# Antibody substitutions against a bacterial glutaredoxin domain

The target is a bacterial glutaredoxin domain-containing protein.

Target sequence: MSKVTMYVKDGCPYCAAARKHFTEEGYEITEINVPKTPGAREKMLELSGGKSMVPVIVAEDGTVTVGFGGG

Starting Fv, with heavy (HC) and light (LC) chains each numbered sequentially: VH: EVQLVESGGGLIQPGGSLRLSCAASGLTFSDNIFSWVRQAPGKGLEWVSVIELDGSTNYADSVKGRFTISRDNSKNTLYLQMNSLRAEDTAVYYCARVDMYGDSWGQGTLVTVSS VL: DIQMTQSPSSLSASVGDRVTITCQASQDVSGYLNWYQQKPGKAPKLLIYDTDNLQTGVPSRFSGSGSGTDFTFTISSLQPEDIATYYCQQDGEYPWTFGQGTRLEIK

Structure prediction before any mutation:
């Protein structure tokens, strides 16, 4: 059972694409809505190296990806 | 290249209805989120509505209950059904892809609500 | 709803000037603050997203900064083609809201 944590916001097209991708791949997805979750922005910035671009995707092995399918 | 083309605007009396269309090309329509944004003549931009990939919708308070956003993935088309139109709905209506990496807007279609 | 207030409402500057426009949100927008340029008769064009990220193809003279509720848009050296109305917009929570706009003219 593969798991990811995604830092997201509402109306984020790349977040929606990432969600679709990991769902199709059979992942269990935990989403953290950054604007609505106290402390989430600070934690996201620590993981992303200071980038606020969503989604910030954290794999089980701790690998952090900033963005999805975009440049 | 991404193109968005709005249509369906025109002159309508208060209380009337119109349906706007936004035909999209140059993208995988079903993978994108779309929004309507309007601009009254000589005024600023006002967000109107969005439809997300899961079909969930959100609306500005000024149009909630009167406007319905929808999409038809088989036709690559976004819609805005506007009912109970009021003079304050007079605006150019833009469709836009919700995308920070490749911002795409249509040319707009004018809706005039007047007696 | 989050209210977005821009200052100034209009601005006149000379080619080569540094131009600064501010945007204040009525509550914290978590850095999800965008800047649009709109030229007369055209659709808006995204310049800067998420506070300080320059959109592809946008000249480097444009920049953004800020945090919390206070944001700044800067043109480092104004060019004639920068005549436009500029809008800030938050997309951190619904309803998404725009500032009232800043009309920039060249003198």
């Amino acid at each position: 059972m593969s798991k990811v944590t995604m830092y997201v916001k509402d109306g984020c097209p790349y977040c929606a694409a990432a969600r679709k991708h990991f769902t199709e791949e059979g992942y269990e997805i935990t989403e953290i809505n950054v604007p609505k979750t106290p402390g989430a922005r600070e934690k996201m910035l620590e993981l992303s190296g200071g980038k606020s671009m969503v989604p910030v995707i954290v794999a089980e092995d701790g690998t952090v990806t900033v963005g999805f399918g975009g440049g | 290249e991404v193109q968005l083309v709005e249509s369906g605007g025109g002159l309508i009396q208060p209380g009337g209805s119109l349906r706007l269309s936004c035909a999209a090309s140059g993208l995988t329509f079903s993978d994108n989120i779309f929004s309507w944004v309007r601009q009254a003549p000589g005024k600023g931009l006002e967000w109107v509505s969005v439809i997300e990939l899961d079909g969930s919708t959100n609306y500005a308070d000024s149009v909630k209950g009167r406007f319905t956003i929808s999409r038809d993935n088989s036709k690559n088309t976004l819609y805005l059904q506007m009912n109970s139109l009021r003079a304050e709905d007079t605006a150019v209506y833009y469709c836009a892809r919700v995308d920070m990496y490749g911002d795409s807007w249509g040319q707009g279609t004018l809706v005039t609500v007047s007696s | 709803d989050i209210q977005m207030t821009q200052s100034p409402s209009s601005l006149s500057a000379s080619v080569g000037d540094r131009v600064t426009i501010t945007c204040q949100a009525s509550q914290d927008v978590s850095g999800y603050l965008n800047w649009y340029q709109q030229k007369p008769g055209k659709a808006p064009k995204l310049l800067i997203y998420d506070t300080d990220n320059l959109q592809t193809g946008v000249p480097s003279r444009f920049s953004g900064s800020g945090s919390g509720t206070d944001f700044t848009f800067t043109i480092s050296s104004l060019q004639p083609e920068d005549i436009a109305t500029y809008y800030c917009q938050q997309d951190g929570e619904y309803p998404w809201t725009f500032g009232q706009g800043t009309r920039l003219e060249i003198k």

All structures and binding effects here are computed predictions, untested by experiment.

## The light chain and the CDR-H3 loop

What does LC D50W/D91K do? Asp50 grazes target Ser52 and Met53, while Asp91 holds target Lys9 through a salt bridge and a backbone hydrogen bond. Predicted affinity is lower, and no reliable pose emerges. Lysine may repel Lys9, or tryptophan may crowd its neighbours. The starting design remains the incumbent, the best so far.

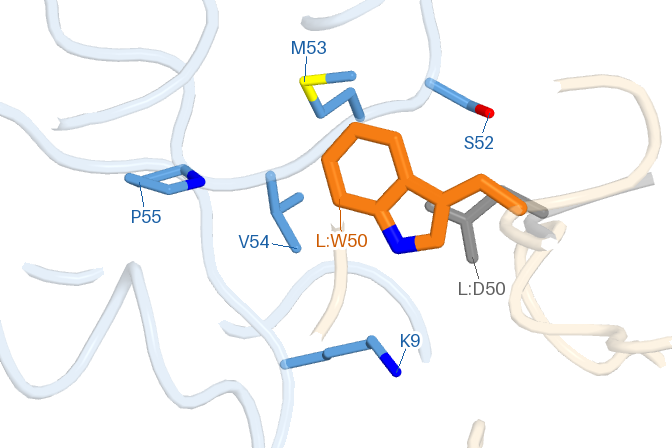
LC D50W, overlaid on the earlier pose near target Lys9, Ser52 and Met53, with the old side chain gray, the new one orange and target residues blue. Each close-up shows one of several predicted models, with close polar atoms joined by dashes; the text follows the consensus of the predictions, so the two can differ.

How about HC M100P with LC G92W? Met100 rests against target Tyr14, and Gly92 just reaches target Pro35. The modelled interface improves, and both substitutions carry forward. Pro100 meets helical Pro13 as well as Tyr14, while Trp92 covers Lys9, Val34 and Pro35. LC Asp28 gains a salt bridge to target Arg41, although HC Asp99 loses its hydrogen bond to Tyr14. Broader nonpolar contact may explain the pair's advantage.

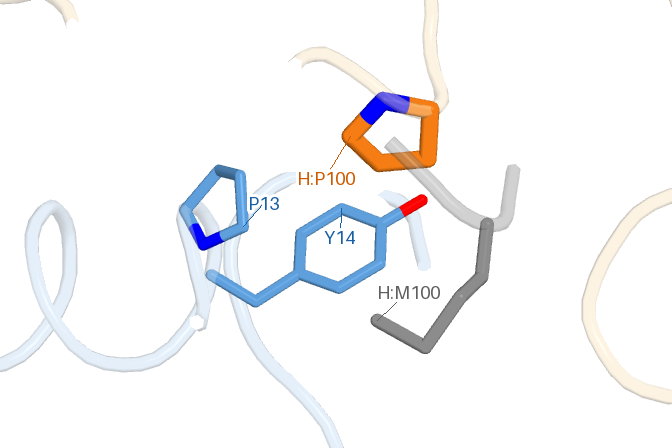
HC M100P beside target Pro13 and Tyr14.

Where does HC L53P/Y101F take us? Leu53 lies against target Ala16, and Tyr101 against target Tyr14. Predicted affinity is higher, making this the incumbent. Pro53 and Phe101 keep the same partners, and HC Asp31 now packs against target Lys20. Proline might stiffen CDR-H2, but the contacts offer little explanation.

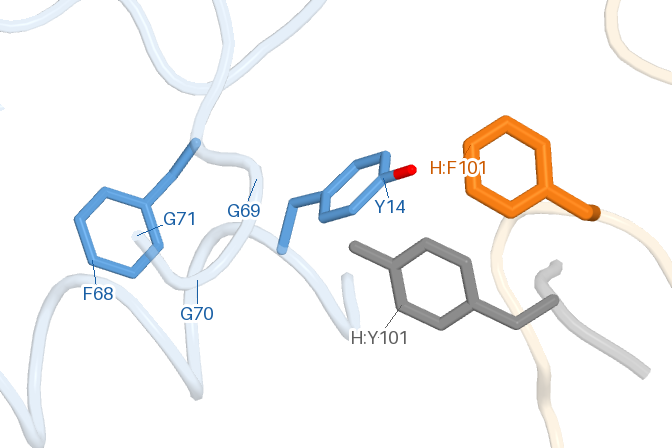
HC Y101F near target Tyr14 and Gly70.

## Around target Lys9 and Pro13

What follows from HC I33T/F101Y? Ile33 spans target Gly11, Cys12 and Pro13, and Phe101 touches target Tyr14. The modelled interface deteriorates sharply, leaving no dependable pose. Tyr101 was tolerated earlier, which suggests, without isolating it, that the smaller, polar threonine suits the Pro13 patch poorly.

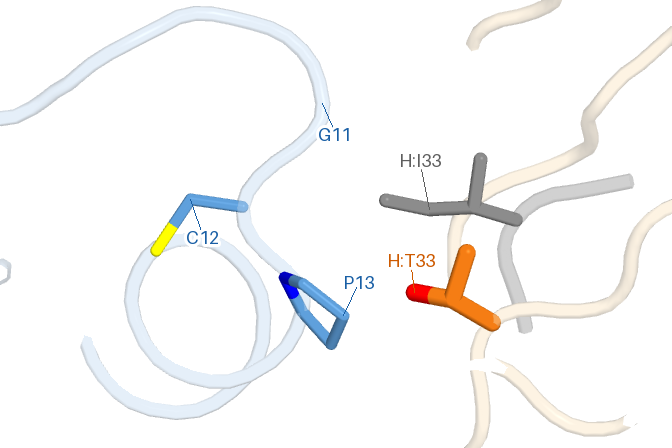
HC I33T beside target Gly11, Cys12 and Pro13.

What happens with HC D31S and LC Y32A? Asp31 forms a salt bridge with target Lys20; Tyr32 lies along target Lys9 and hydrogen-bonds to the Val54 backbone. Predicted affinity is much lower. Ser31 finds no stable partner, and Ala32 only brushes Lys9. LC Asp91 regains a salt bridge to Lys9, apparently too little to offset the lost charge pair and aromatic surface.

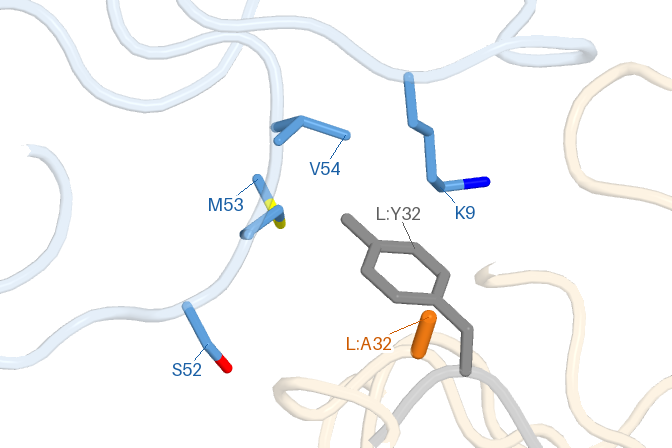
LC Y32A near target Lys9 and Val54.

And LC Y32L/W92Y? Both original rings contact target Lys9, with Trp92 extending to Val34 and Pro35. This trial brings a large fall in predicted affinity and no trustworthy pose. Leucine cannot supply Tyr32's hydrogen bond, and tyrosine offers less surface than tryptophan, so either could contribute.

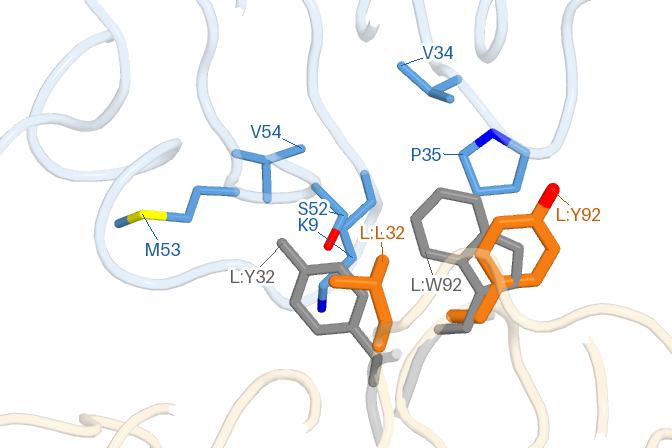
LC Y32L/W92Y around target Lys9, Val34, Pro35 and Val54.

How does LC D91Y/W92D fare? The backbone of Asp91 hydrogen-bonds to target Lys9, next to Trp92's nonpolar patch. The modelled interface deteriorates severely, and the binder's placement becomes uncertain. An acid and a ring are still present, but exchanging their order plausibly puts charge against Val34 and Pro35 and bulk where it does not fit.

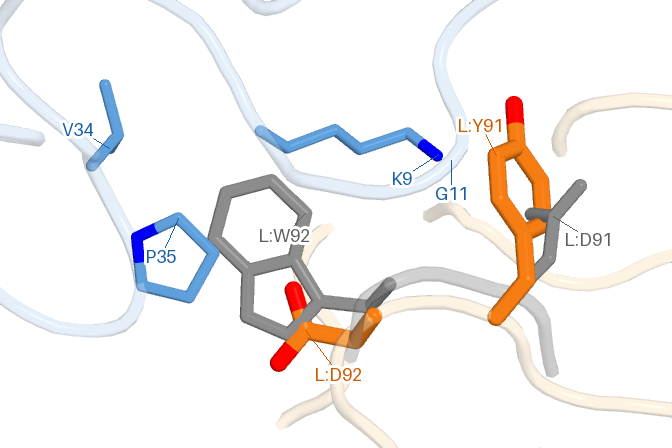
LC D91Y/W92D, overlaid on the earlier pose near target Lys9, Val34 and Pro35.

What if HC F101N accompanies LC Y32L? Phe101 packs against target Tyr14, while Tyr32 engages target Lys9 and Val54. Predicted affinity is lower. Asn101 hydrogen-bonds to Tyr14 and Leu32 still touches Lys9, but the Val54 bond disappears, as does LC Ser30's bond to target Arg41. One new polar contact seems poor compensation.

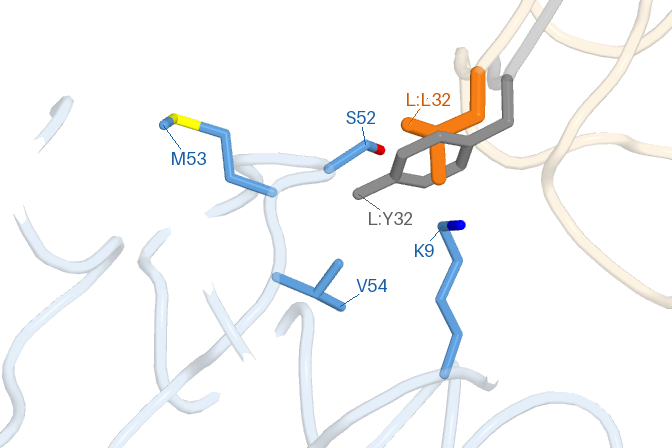
LC Y32L beside target Lys9 and Val54.

## From target Arg41 to the Asp10 loop

What should we expect of LC S30N/E93R? Ser30 hydrogen-bonds to target Arg41, and Glu93 skims target Pro35. The modelled interface deteriorates. Yet Asn30 bonds to Arg41 and the Ser52 backbone, while Arg93 packs against Pro35 and bonds to its backbone. These contacts do not explain the loss, though added positive charge near target Lys36 might.

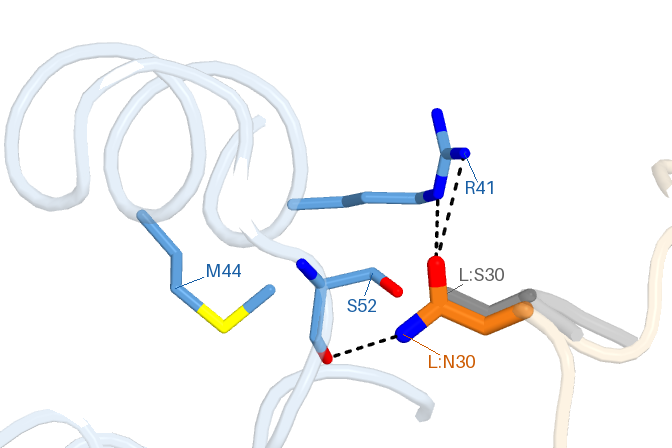
LC S30N near target Arg41 and Ser52.

How does the complex respond to HC I33Q/P100R? Ile33 and Pro100 both contact target Pro13, with Pro100 also meeting Tyr14. Much lower predicted affinity follows. Gln33 hydrogen-bonds to the Gly11 backbone, and Arg100 lies against Tyr14 and Met53. Both leave Pro13, as does HC Val98, and HC Phe101 leaves Tyr14. Uncovering this nonpolar surface probably outweighs the new contacts.

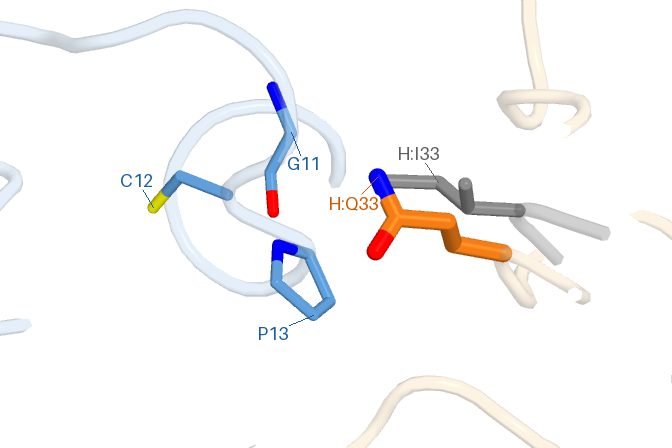
HC I33Q beside target Gly11, Cys12 and Pro13.

What comes of LC Y32R/E93P? Tyr32 links target Lys9 and Val54, whereas Glu93 scarcely contacts target Pro35. The modelled interface deteriorates greatly, with no credible pose. Arginine would bring like charge toward Lys9, and proline could distort CDR-L3.

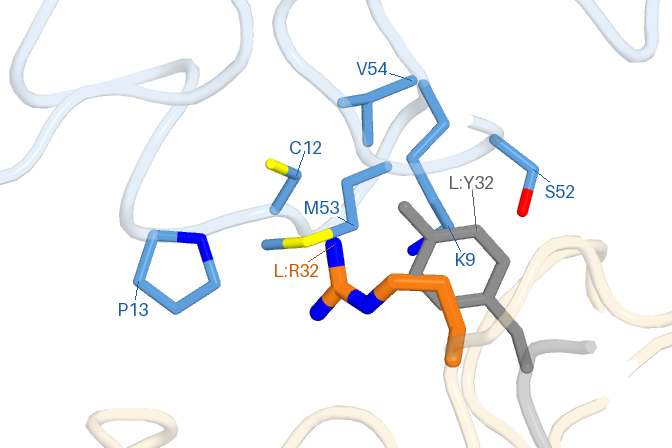
LC Y32R near target Lys9, Met53 and Val54.

Now, what about HC I33Y with LC D91R? Ile33 covers target Gly11 through Pro13, and Asp91 bonds through its backbone to target Lys9. Predicted affinity is far lower, and the complex cannot be reliably placed. Tyrosine may be too bulky here, and arginine, like lysine earlier, may repel Lys9.

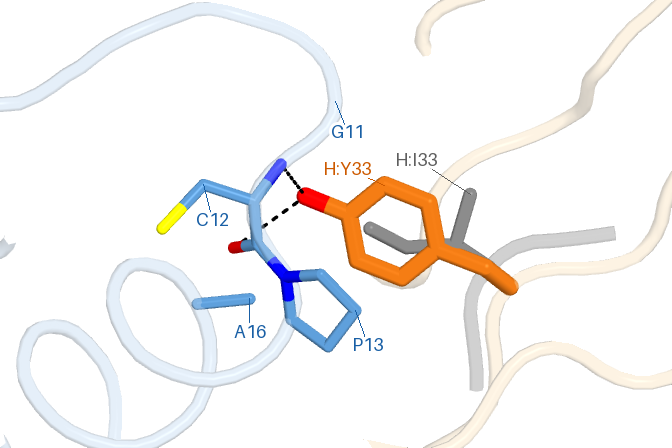
HC I33Y near target Gly11, Pro13 and Ala16.

What is the effect of HC T57S with LC Y94I? Thr57 has no persistent target contact; Tyr94 rests on target Asp10 and hydrogen-bonds to the Gly11 backbone. The modelled interface improves greatly, and this pair joins the incumbent. Ser57 remains out of contact, while Ile94 keeps the Asp10 packing without the hydrogen bond. HC Asp31 also stops packing against target Lys20. The contacts do not account for the gain, and neither substitution can be credited alone.

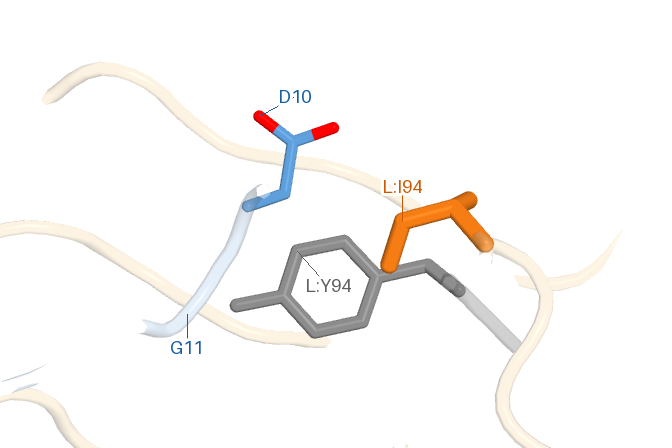
LC Y94I beside target Asp10 and Gly11.

## The CDR-H3, CDR-L3 and CDR-H2 contacts

What changes with HC P100L and LC W92F? Pro100 touches target Pro13 and Tyr14, and Trp92 touches target Lys9, Val34 and Pro35. Predicted affinity is lower. Leu100 retains both partners, but Phe92 no longer reaches Lys9, and LC Ser30 loses its bond to the target Ser52 backbone. The smaller ring or a more flexible CDR-H3 could be responsible.

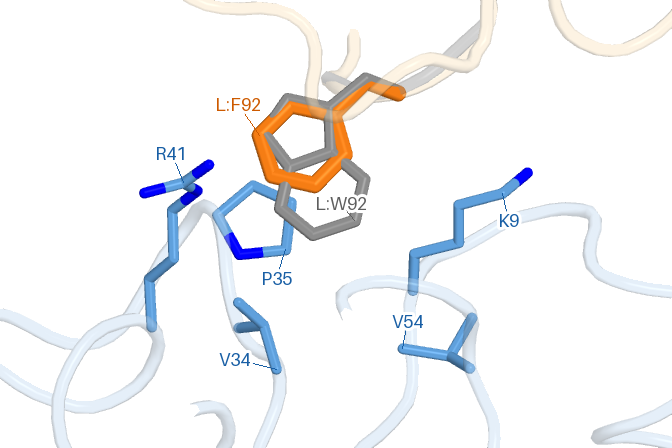
LC W92F near target Lys9, Val34 and Pro35.

How does HC I33L/E52P compare? Ile33 covers target Gly11 through Pro13; Glu52 hydrogen-bonds to the Gly11 backbone despite sitting near the like-charged target Asp10. The modelled interface deteriorates markedly. Leu33 misses Cys12, Pro52 makes no lasting contact, and LC Tyr32 stops packing against target Val54. Any relief from repulsion seems outweighed by lost bonding and fit.

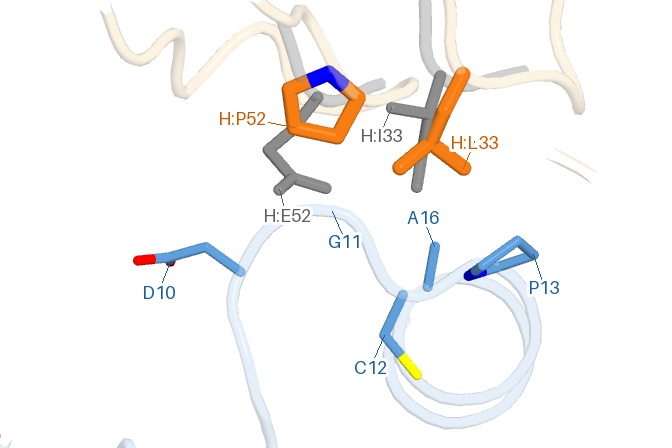
HC I33L/E52P around target Asp10, Gly11, Cys12 and Pro13.

What results from HC E52L with LC W92Q? Glu52 supplies that bond to target Gly11, and Trp92 covers target Lys9, Val34 and Pro35. Predicted affinity is much lower, with no convincing pose. Leucine's side chain cannot hydrogen-bond, and glutamine lacks a broad nonpolar face, so both could matter.

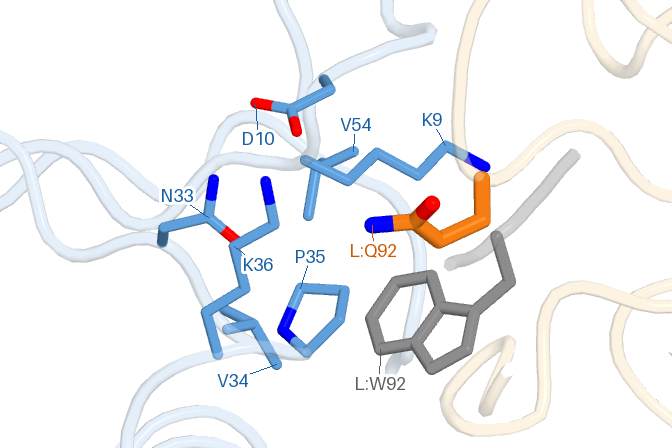
LC W92Q near target Lys9, Val34 and Pro35.

## What the target favors

The best design carries HC L53P/T57S/M100P/Y101F and LC G92W/Y94I, with predicted affinity far higher than at the start.

Final design: VH: EVQLVESGGGLIQPGGSLRLSCAASGLTFSDNIFSWVRQAPGKGLEWVSVIEPDGSSNYADSVKGRFTISRDNSKNTLYLQMNSLRAEDTAVYYCARVDPFGDSWGQGTLVTVSS VL: DIQMTQSPSSLSASVGDRVTITCQASQDVSGYLNWYQQKPGKAPKLLIYDTDNLQTGVPSRFSGSGSGTDFTFTISSLQPEDIATYYCQQDWEIPWTFGQGTRLEIK

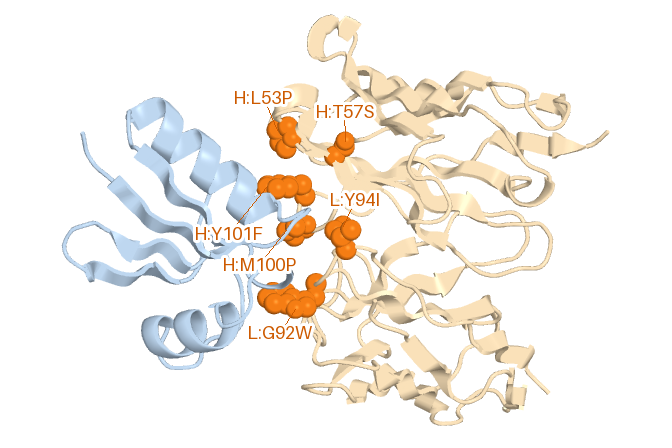
The final complex, with the target pale blue, the binder pale orange and side chains differing from the start as orange spheres.

Every trial pairs substitutions, so individual preferences remain inferences. The predictions favor compact nonpolar side chains around target Pro13, Tyr14 and Ala16, supplied by HC Ile33, Pro53, Val98 and Pro100. Around target Lys9 they favor large aromatics: LC Trp92 reaching Val34 and Pro35, and LC Tyr32 bonding to the Val54 backbone. LC Ile94 and Trp96 cover target Asp10 and Gly11.

The modelled polar anchors are HC Asp31 at target Lys20, HC Glu52 at the Gly11 backbone, LC Asp91 at Lys9, and LC Asp28 and Ser30 at Arg41. The predictions argue against positive charge near Lys9, smaller residues at LC 32 or 92, reshaping HC Ile33, and trading nonpolar coverage for an extra hydrogen bond.